Researcher: The site on this Arm DNA-binding domain-containing protein from Enterobacterales combines a strand's backbone, a hydrophobic patch and scattered charges. How can one minibinder satisfy all three?

The target is: MTQYRQQNNKNDGITQRNTDVLTDKKLKSLKPEGKLYKLSDRDGLYVAVSKTGVISFRYDYRFNRCRDTITFGRYSDDGITLAEARNLLLEAKKLLNSGVSPASS

The starting binder is: QPPSVTAALLYVRWRAPAPGAPSNVPYYAYARITTPNGVTYRKVRLETVTVTDDEADEVDERAFRRARRFRRRLRRRLRRQ

Predicted starting complex, target first:
Amino acid sequence: MTQYRQQNNKNDGITQRNTDVLTDKKLKSLKPEGKLYKLSDRDGLYVAVSKTGVISFRYDYRFNRCRDTITFGRYSDDGITLAEARNLLLEAKKLLNSGVSPASS
Amino acid sequence: QPPSVTAALLYVRWRAPAPGAPSNVPYYAYARITTPNGVTYRKVRLETVTVTDDEADEVDERAFRRARRFRRRLRRRLRRQ
Repeated sequence: MTQYRQQNNKNDGITQRNTDVLTDKKLKSLKPEGKLYKLSDRDGLYVAVSKTGVISFRYDYRFNRCRDTITFGRYSDDGITLAEARNLLLEAKKLLNSGVSPASS
Repeated sequence: QPPSVTAALLYVRWRAPAPGAPSNVPYYAYARITTPNGVTYRKVRLETVTVTDDEADEVDERAFRRARRFRRRLRRRLRRQ
């Protein structure tokens, strides 16, 4: 539960609020790290940063005891903005909650 | 003039494979279609691929590009109506 209390104003270069919405500035600063890594936004939205530096907006949810991943798009010149990703997440959650589920093909 | 028909790509859905094991992963695109009669949703299976977790990022990119092509084709068809 407990060892990632990163919310304090630690001197580790983390200037964002820790629980913790992303910002365009933060997203532009992200660098590849040799393996895909993830950073949370809010409401379950997160970004995945690939080994090559591609940033994708994603949301994971459970369906039939399995975890499915939704990708909304890339953070790039020809992708989507952070605000667009957040709005798409809200719409996707409504679909998931309404039984008009993408999973019920 | 009332808008005739639009289509907006909502998302692509997929399931990540287990680490180190290939999986057959269907990819689905969801589009919201707005017409004068209301809003409907269209779900399309884009393809099923066999991937490992090391490849998930690249497959995600391919799937999203295919979903954007699907949206463009759908939009053209609906505008002709």

Modeller: The binder pairs its first strand with target Thr69 and Thr71, and its side chains reach the surrounding surface. All structures and binding effects here are computational predictions, not experimental measurements.

Researcher: What happens with V12I and R15D, on that first strand?

Modeller: Predicted affinity decreases, and the pose becomes uncertain. Binder Val12 pairs with target Thr71 through its backbone, which isoleucine could preserve. Binder Arg15 forms a salt bridge with target Asp68, so aspartate may bring repulsion instead.

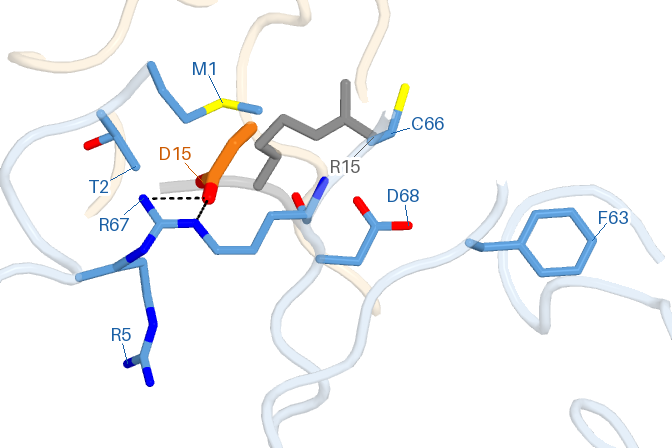
R15D near target Cys66, Arg67 and Asp68, with the old side chain gray, the new one orange and target residues blue. Throughout, dashed lines are the polar contacts of just the one model drawn; the text goes by what most predictions agree on, which may be fewer bonds.

Researcher: And R15N, Y30L and D57Q?

Modeller: The model rates binding less likely and cannot place the binder reliably. Asparagine lacks the charge for target Asp68, and leucine lacks binder Tyr30's hydroxyl for bonding to the target's Pro102 backbone. Binder Asp57's contact with target Leu36 may also suffer.

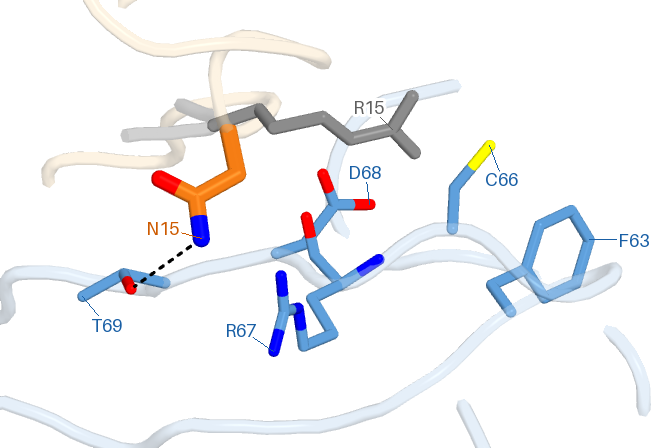
R15N beside target Cys66, Asp68 and Thr69.

Researcher: What about Y11R, E61K and F64Y?

Modeller: Predicted affinity falls, with no dependable pose. Binder Tyr11 lies against target Ile70, Phe72, Ala92 and Pro102, probably a poor home for a charge. Lysine could repel target Arg74, binder Glu61's partner, while F64Y adds a hydroxyl near target Phe72.

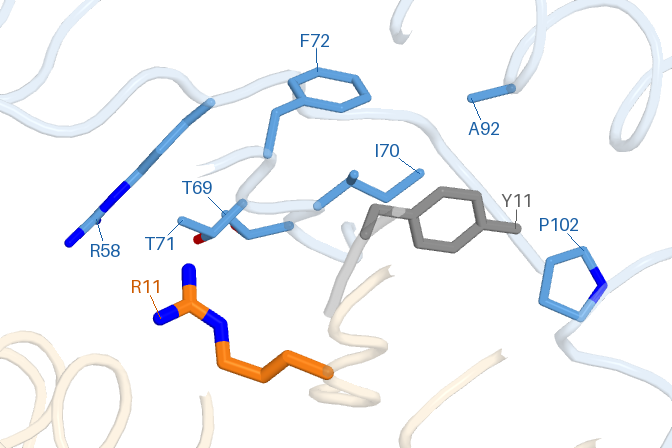
Y11R, overlaid on the earlier pose, near target Ile70, Phe72 and Ala92.

Researcher: How do L10Y and R13M fare?

Modeller: Predicted affinity is about unchanged, although the pose is uncertain. Binder Leu10 touches target Glu91, and binder Arg13 pairs with target Asp68 while lying against Ile70. Methionine might preserve packing without the charge, but the contacts cannot settle this. The start remains the working design.

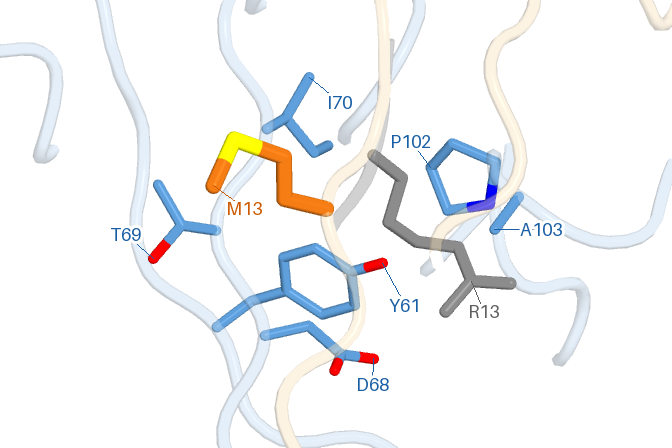
R13M near target Tyr61, Asp68 and Ile70.

Researcher: Y41M on the third strand, with D60Q on the helix?

Modeller: Binding becomes less likely by the model, which finds no clear arrangement. Methionine cannot reproduce binder Tyr41's hydrogen bond to target Glu91, nor glutamine binder Asp60's salt bridge to target Arg58. Either loss could matter.

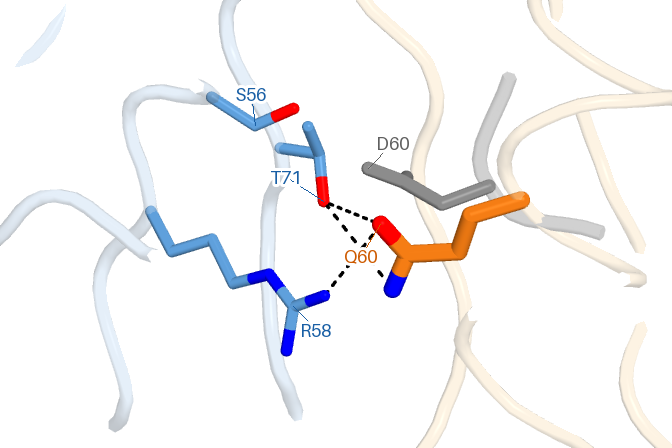
D60Q with target Ser56, Arg58 and Thr71.

Researcher: What do V12Y and F64L do?

Modeller: They decrease predicted affinity and leave the placement unresolved. Tyrosine may crowd the strand pairing at target Thr71, while leucine offers less surface than binder Phe64 to target Phe72 and Gly73.

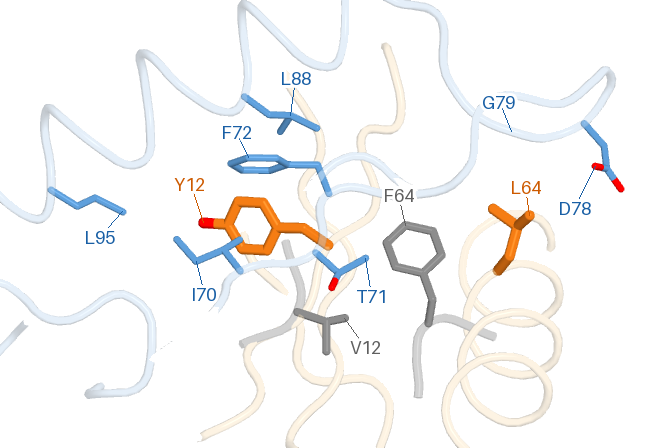
V12Y and F64L around target Ile70, Thr71 and Phe72.

Researcher: And R15P with D60L?

Modeller: This variant is less likely to bind, by the model, and its pose is unreliable. The binder gives up its charged partners for target Asp68 and Arg58 at these positions, and proline may also distort the pairing strand.

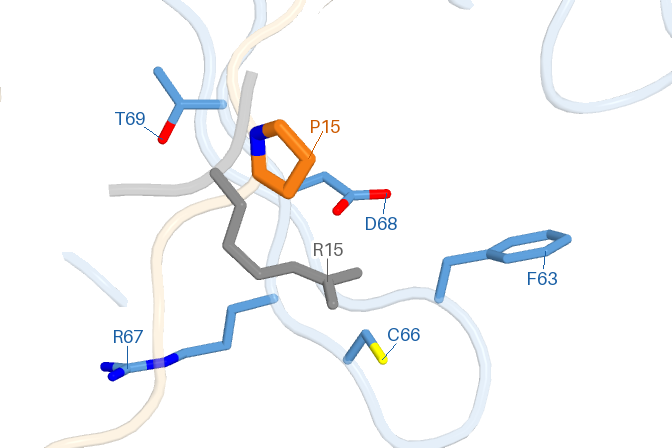
R15P near target Cys66, Asp68 and Thr69.

Researcher: What comes of Y11F and R42Y?

Modeller: Predicted affinity increases, making this the working design. Binder Phe11 retains target Ile70, Phe72 and Ala92, and trades Pro102 for Leu95 and Leu96. Shedding the hydroxyl plausibly suits this oily patch. Binder Tyr42 reaches target Ser104 and Ser105, where arginine had no steady contact, and binder Tyr41 gains a backbone bond to target Ala103. Either substitution could be responsible.

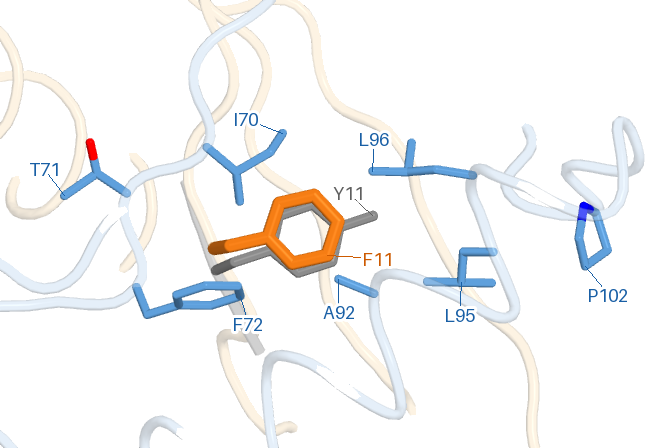
Y11F among target Ile70, Phe72, Leu95 and Leu96.

Researcher: Next, F11T, W14N and R15M?

Modeller: Predicted affinity drops sharply, and no pose is convincing. On the binder, the rings facing the hydrophobic patch and target Thr69 both give way to small polar groups, and the charge facing target Asp68 disappears. These losses probably compound.

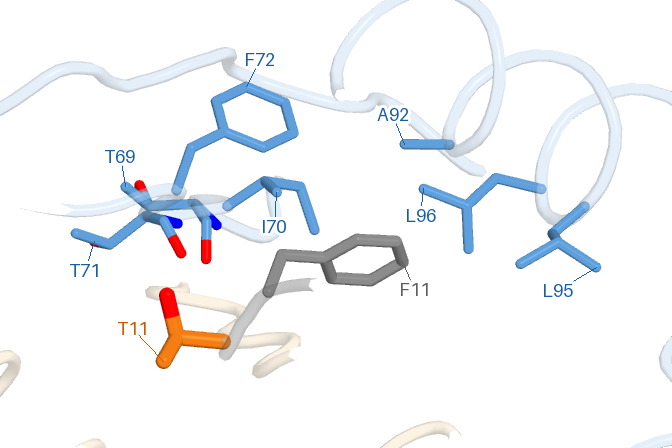
F11T, overlaid on the earlier pose, near target Ile70, Phe72 and Leu95.

Researcher: What about A8T and Y27F, on the first and second strands?

Modeller: The model finds binding far more likely, so both enter the working design. Neither position steadily touches the target, before or after. Elsewhere, binder Asp60 gains a salt bridge to target Arg58 while binder Asp53 loses its own. The contacts do not explain a gain this large, though threonine's preference for strands might help the fold.

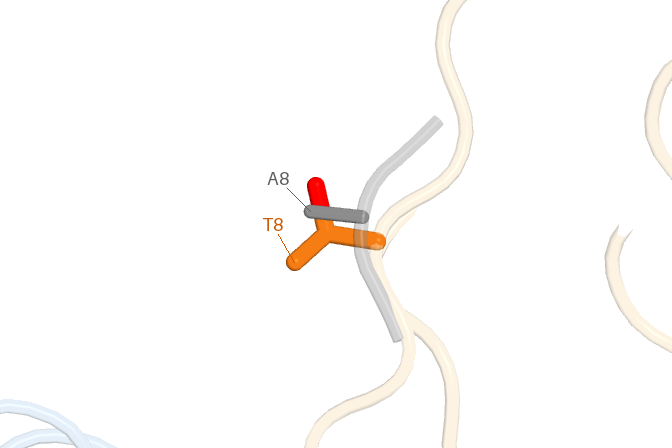
A8T, with no target residue close enough to draw.

Researcher: And A16V, R32Y and R77F?

Modeller: There is a large decrease in predicted affinity. Binder Val16 gains a backbone bond to target Arg67, but binder Tyr32 loses arginine's salt bridge to target Glu91, and binder Phe77 makes no steady contact. Binder Tyr41 also lets go of target Pro102 and Ala103. The losses appear to outweigh the new bond.

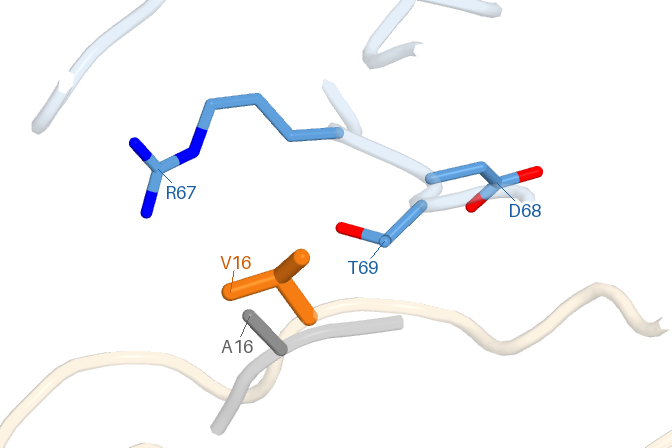
A16V beside target Arg67, Asp68 and Thr69.

Researcher: How about F11V, W14R and F70Y?

Modeller: Binding is much less likely by the model, and the pose shifts. Binder Val11 takes over the backbone bond to target Thr71, binder Leu10 moves onto the hydrophobic patch, and binder Arg14 pairs with target Asp68. This suggests the strand slips by one residue. Binder Tyr70 also loses phenylalanine's contact with target Ser105.

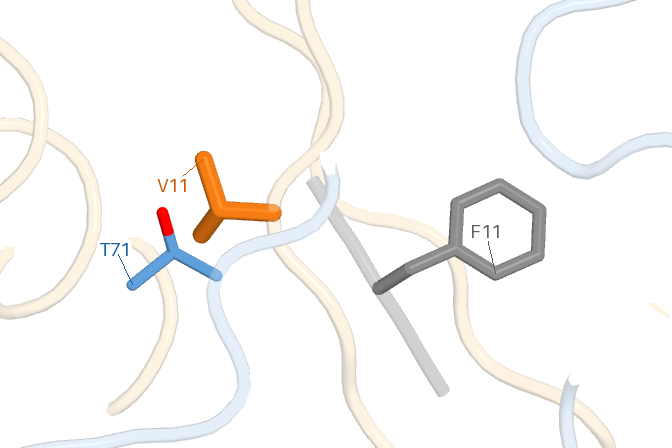
F11V near target Thr71, with the old binder overlaid on the new pose.

Researcher: K43P, R68E and F70L?

Modeller: Predicted affinity decreases steeply as the binder shifts. Binder Lys43 packs against target Pro102 and bonds through its backbone to Ala103. Proline, lacking an amide hydrogen, keeps neither contact. On the binder's helix, Leu70 loses target Ser105, and Glu68 only grazes target Arg74.

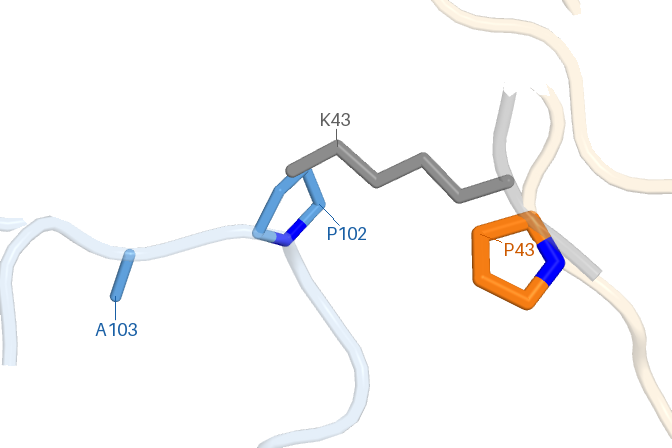
K43P next to target Pro102 and Ala103.

Researcher: What follows from Y41H, Y42V and R68T?

Modeller: The variant is far less likely to bind, by the model. Binder His41 keeps target Glu91 and Leu95 but loses Pro102 and Ala103, and binder Val42 loses target Ala103 too. Binder position 68 has no steady contact either way. The smaller side chains seem unable to hold the target's terminal loop.

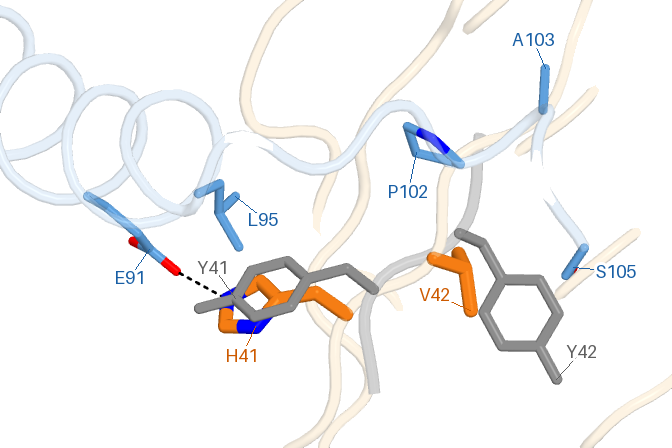
Y41H and Y42V near target Glu91, Leu95, Pro102 and Ala103.

Researcher: And W14Y, with A21E and P22K in a loop?

Modeller: Predicted affinity rises, and all three join the working design. Binder Tyr14 keeps tryptophan's backbone bond and packing with target Thr69, while the loop positions stay clear of the target. The contacts leave this gain unexplained.

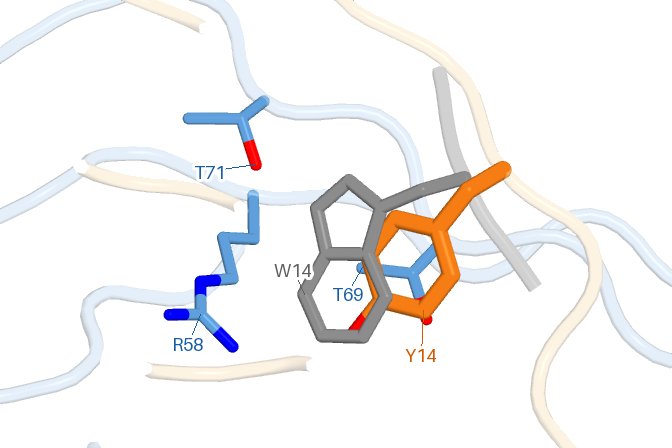
W14Y near target Arg58, Thr69 and Thr71.

Researcher: What about V12I, Y14T and R68Q?

Modeller: These lower predicted affinity. The backbone bonds to target Thr71 and Thr69 survive, but binder Thr14 loses the ring's packing on Thr69. Binder Gln68 also loses the salt bridge that arginine now makes with target Asp78. Both losses may contribute.

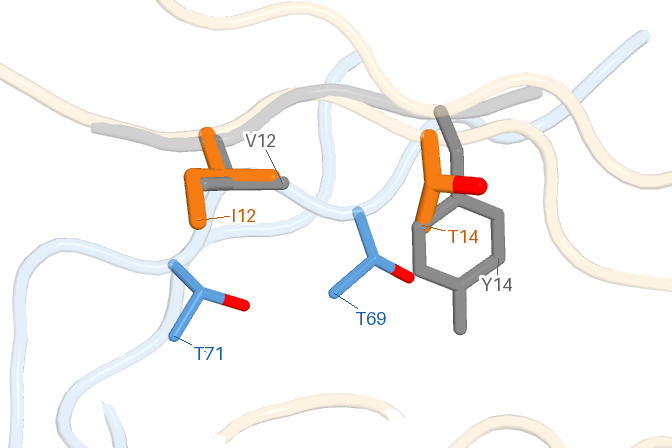
Y14T and V12I beside target Thr69 and Thr71.

Researcher: Which design is best overall?

Modeller: The one carrying A8T, Y11F, W14Y, A21E, P22K, Y27F and R42Y. By the model, it is far more likely to bind than the start, and its interface is confidently placed.

Its sequence is: QPPSVTATLLFVRYRAPAPGEKSNVPFYAYARITTPNGVTYYKVRLETVTVTDDEADEVDERAFRRARRFRRRLRRRLRRQ

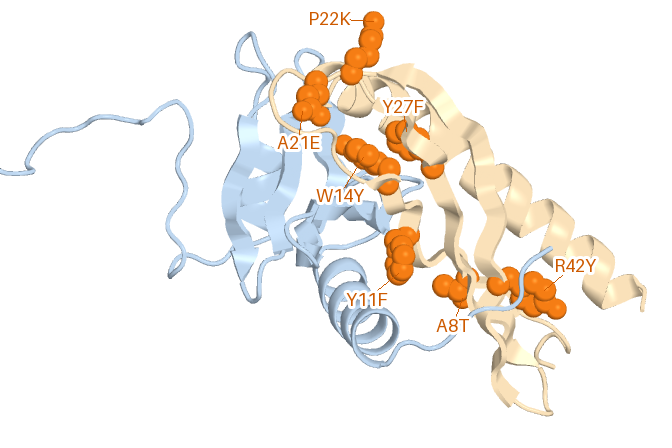
The final complex, with the target pale blue, the binder pale orange and side chains differing from the start as orange spheres.

Researcher: So what does this target want from a binder?

Modeller: Every round combines substitutions, so individual preferences are inferences. The predictions favor a strand paired with target Thr69 and Thr71, carrying binder Phe11 against the hydrophobic patch, Val12 beside it, an aromatic ring at 14 and Arg15 facing target Asp68. Binder Tyr41, Tyr42 and Lys43 hold the target's Pro102 and Ala103. Around them, binder Arg32 and Arg68 meet target Glu91 and Asp78, while binder Asp60 and Phe64 cover target Thr71 and Phe72.

On the binder, the predictions argue against small or charged residues at 11, removing the positive charge at 15 or 32, shrinking the rings at 41 and 42, and proline in the contacting strands.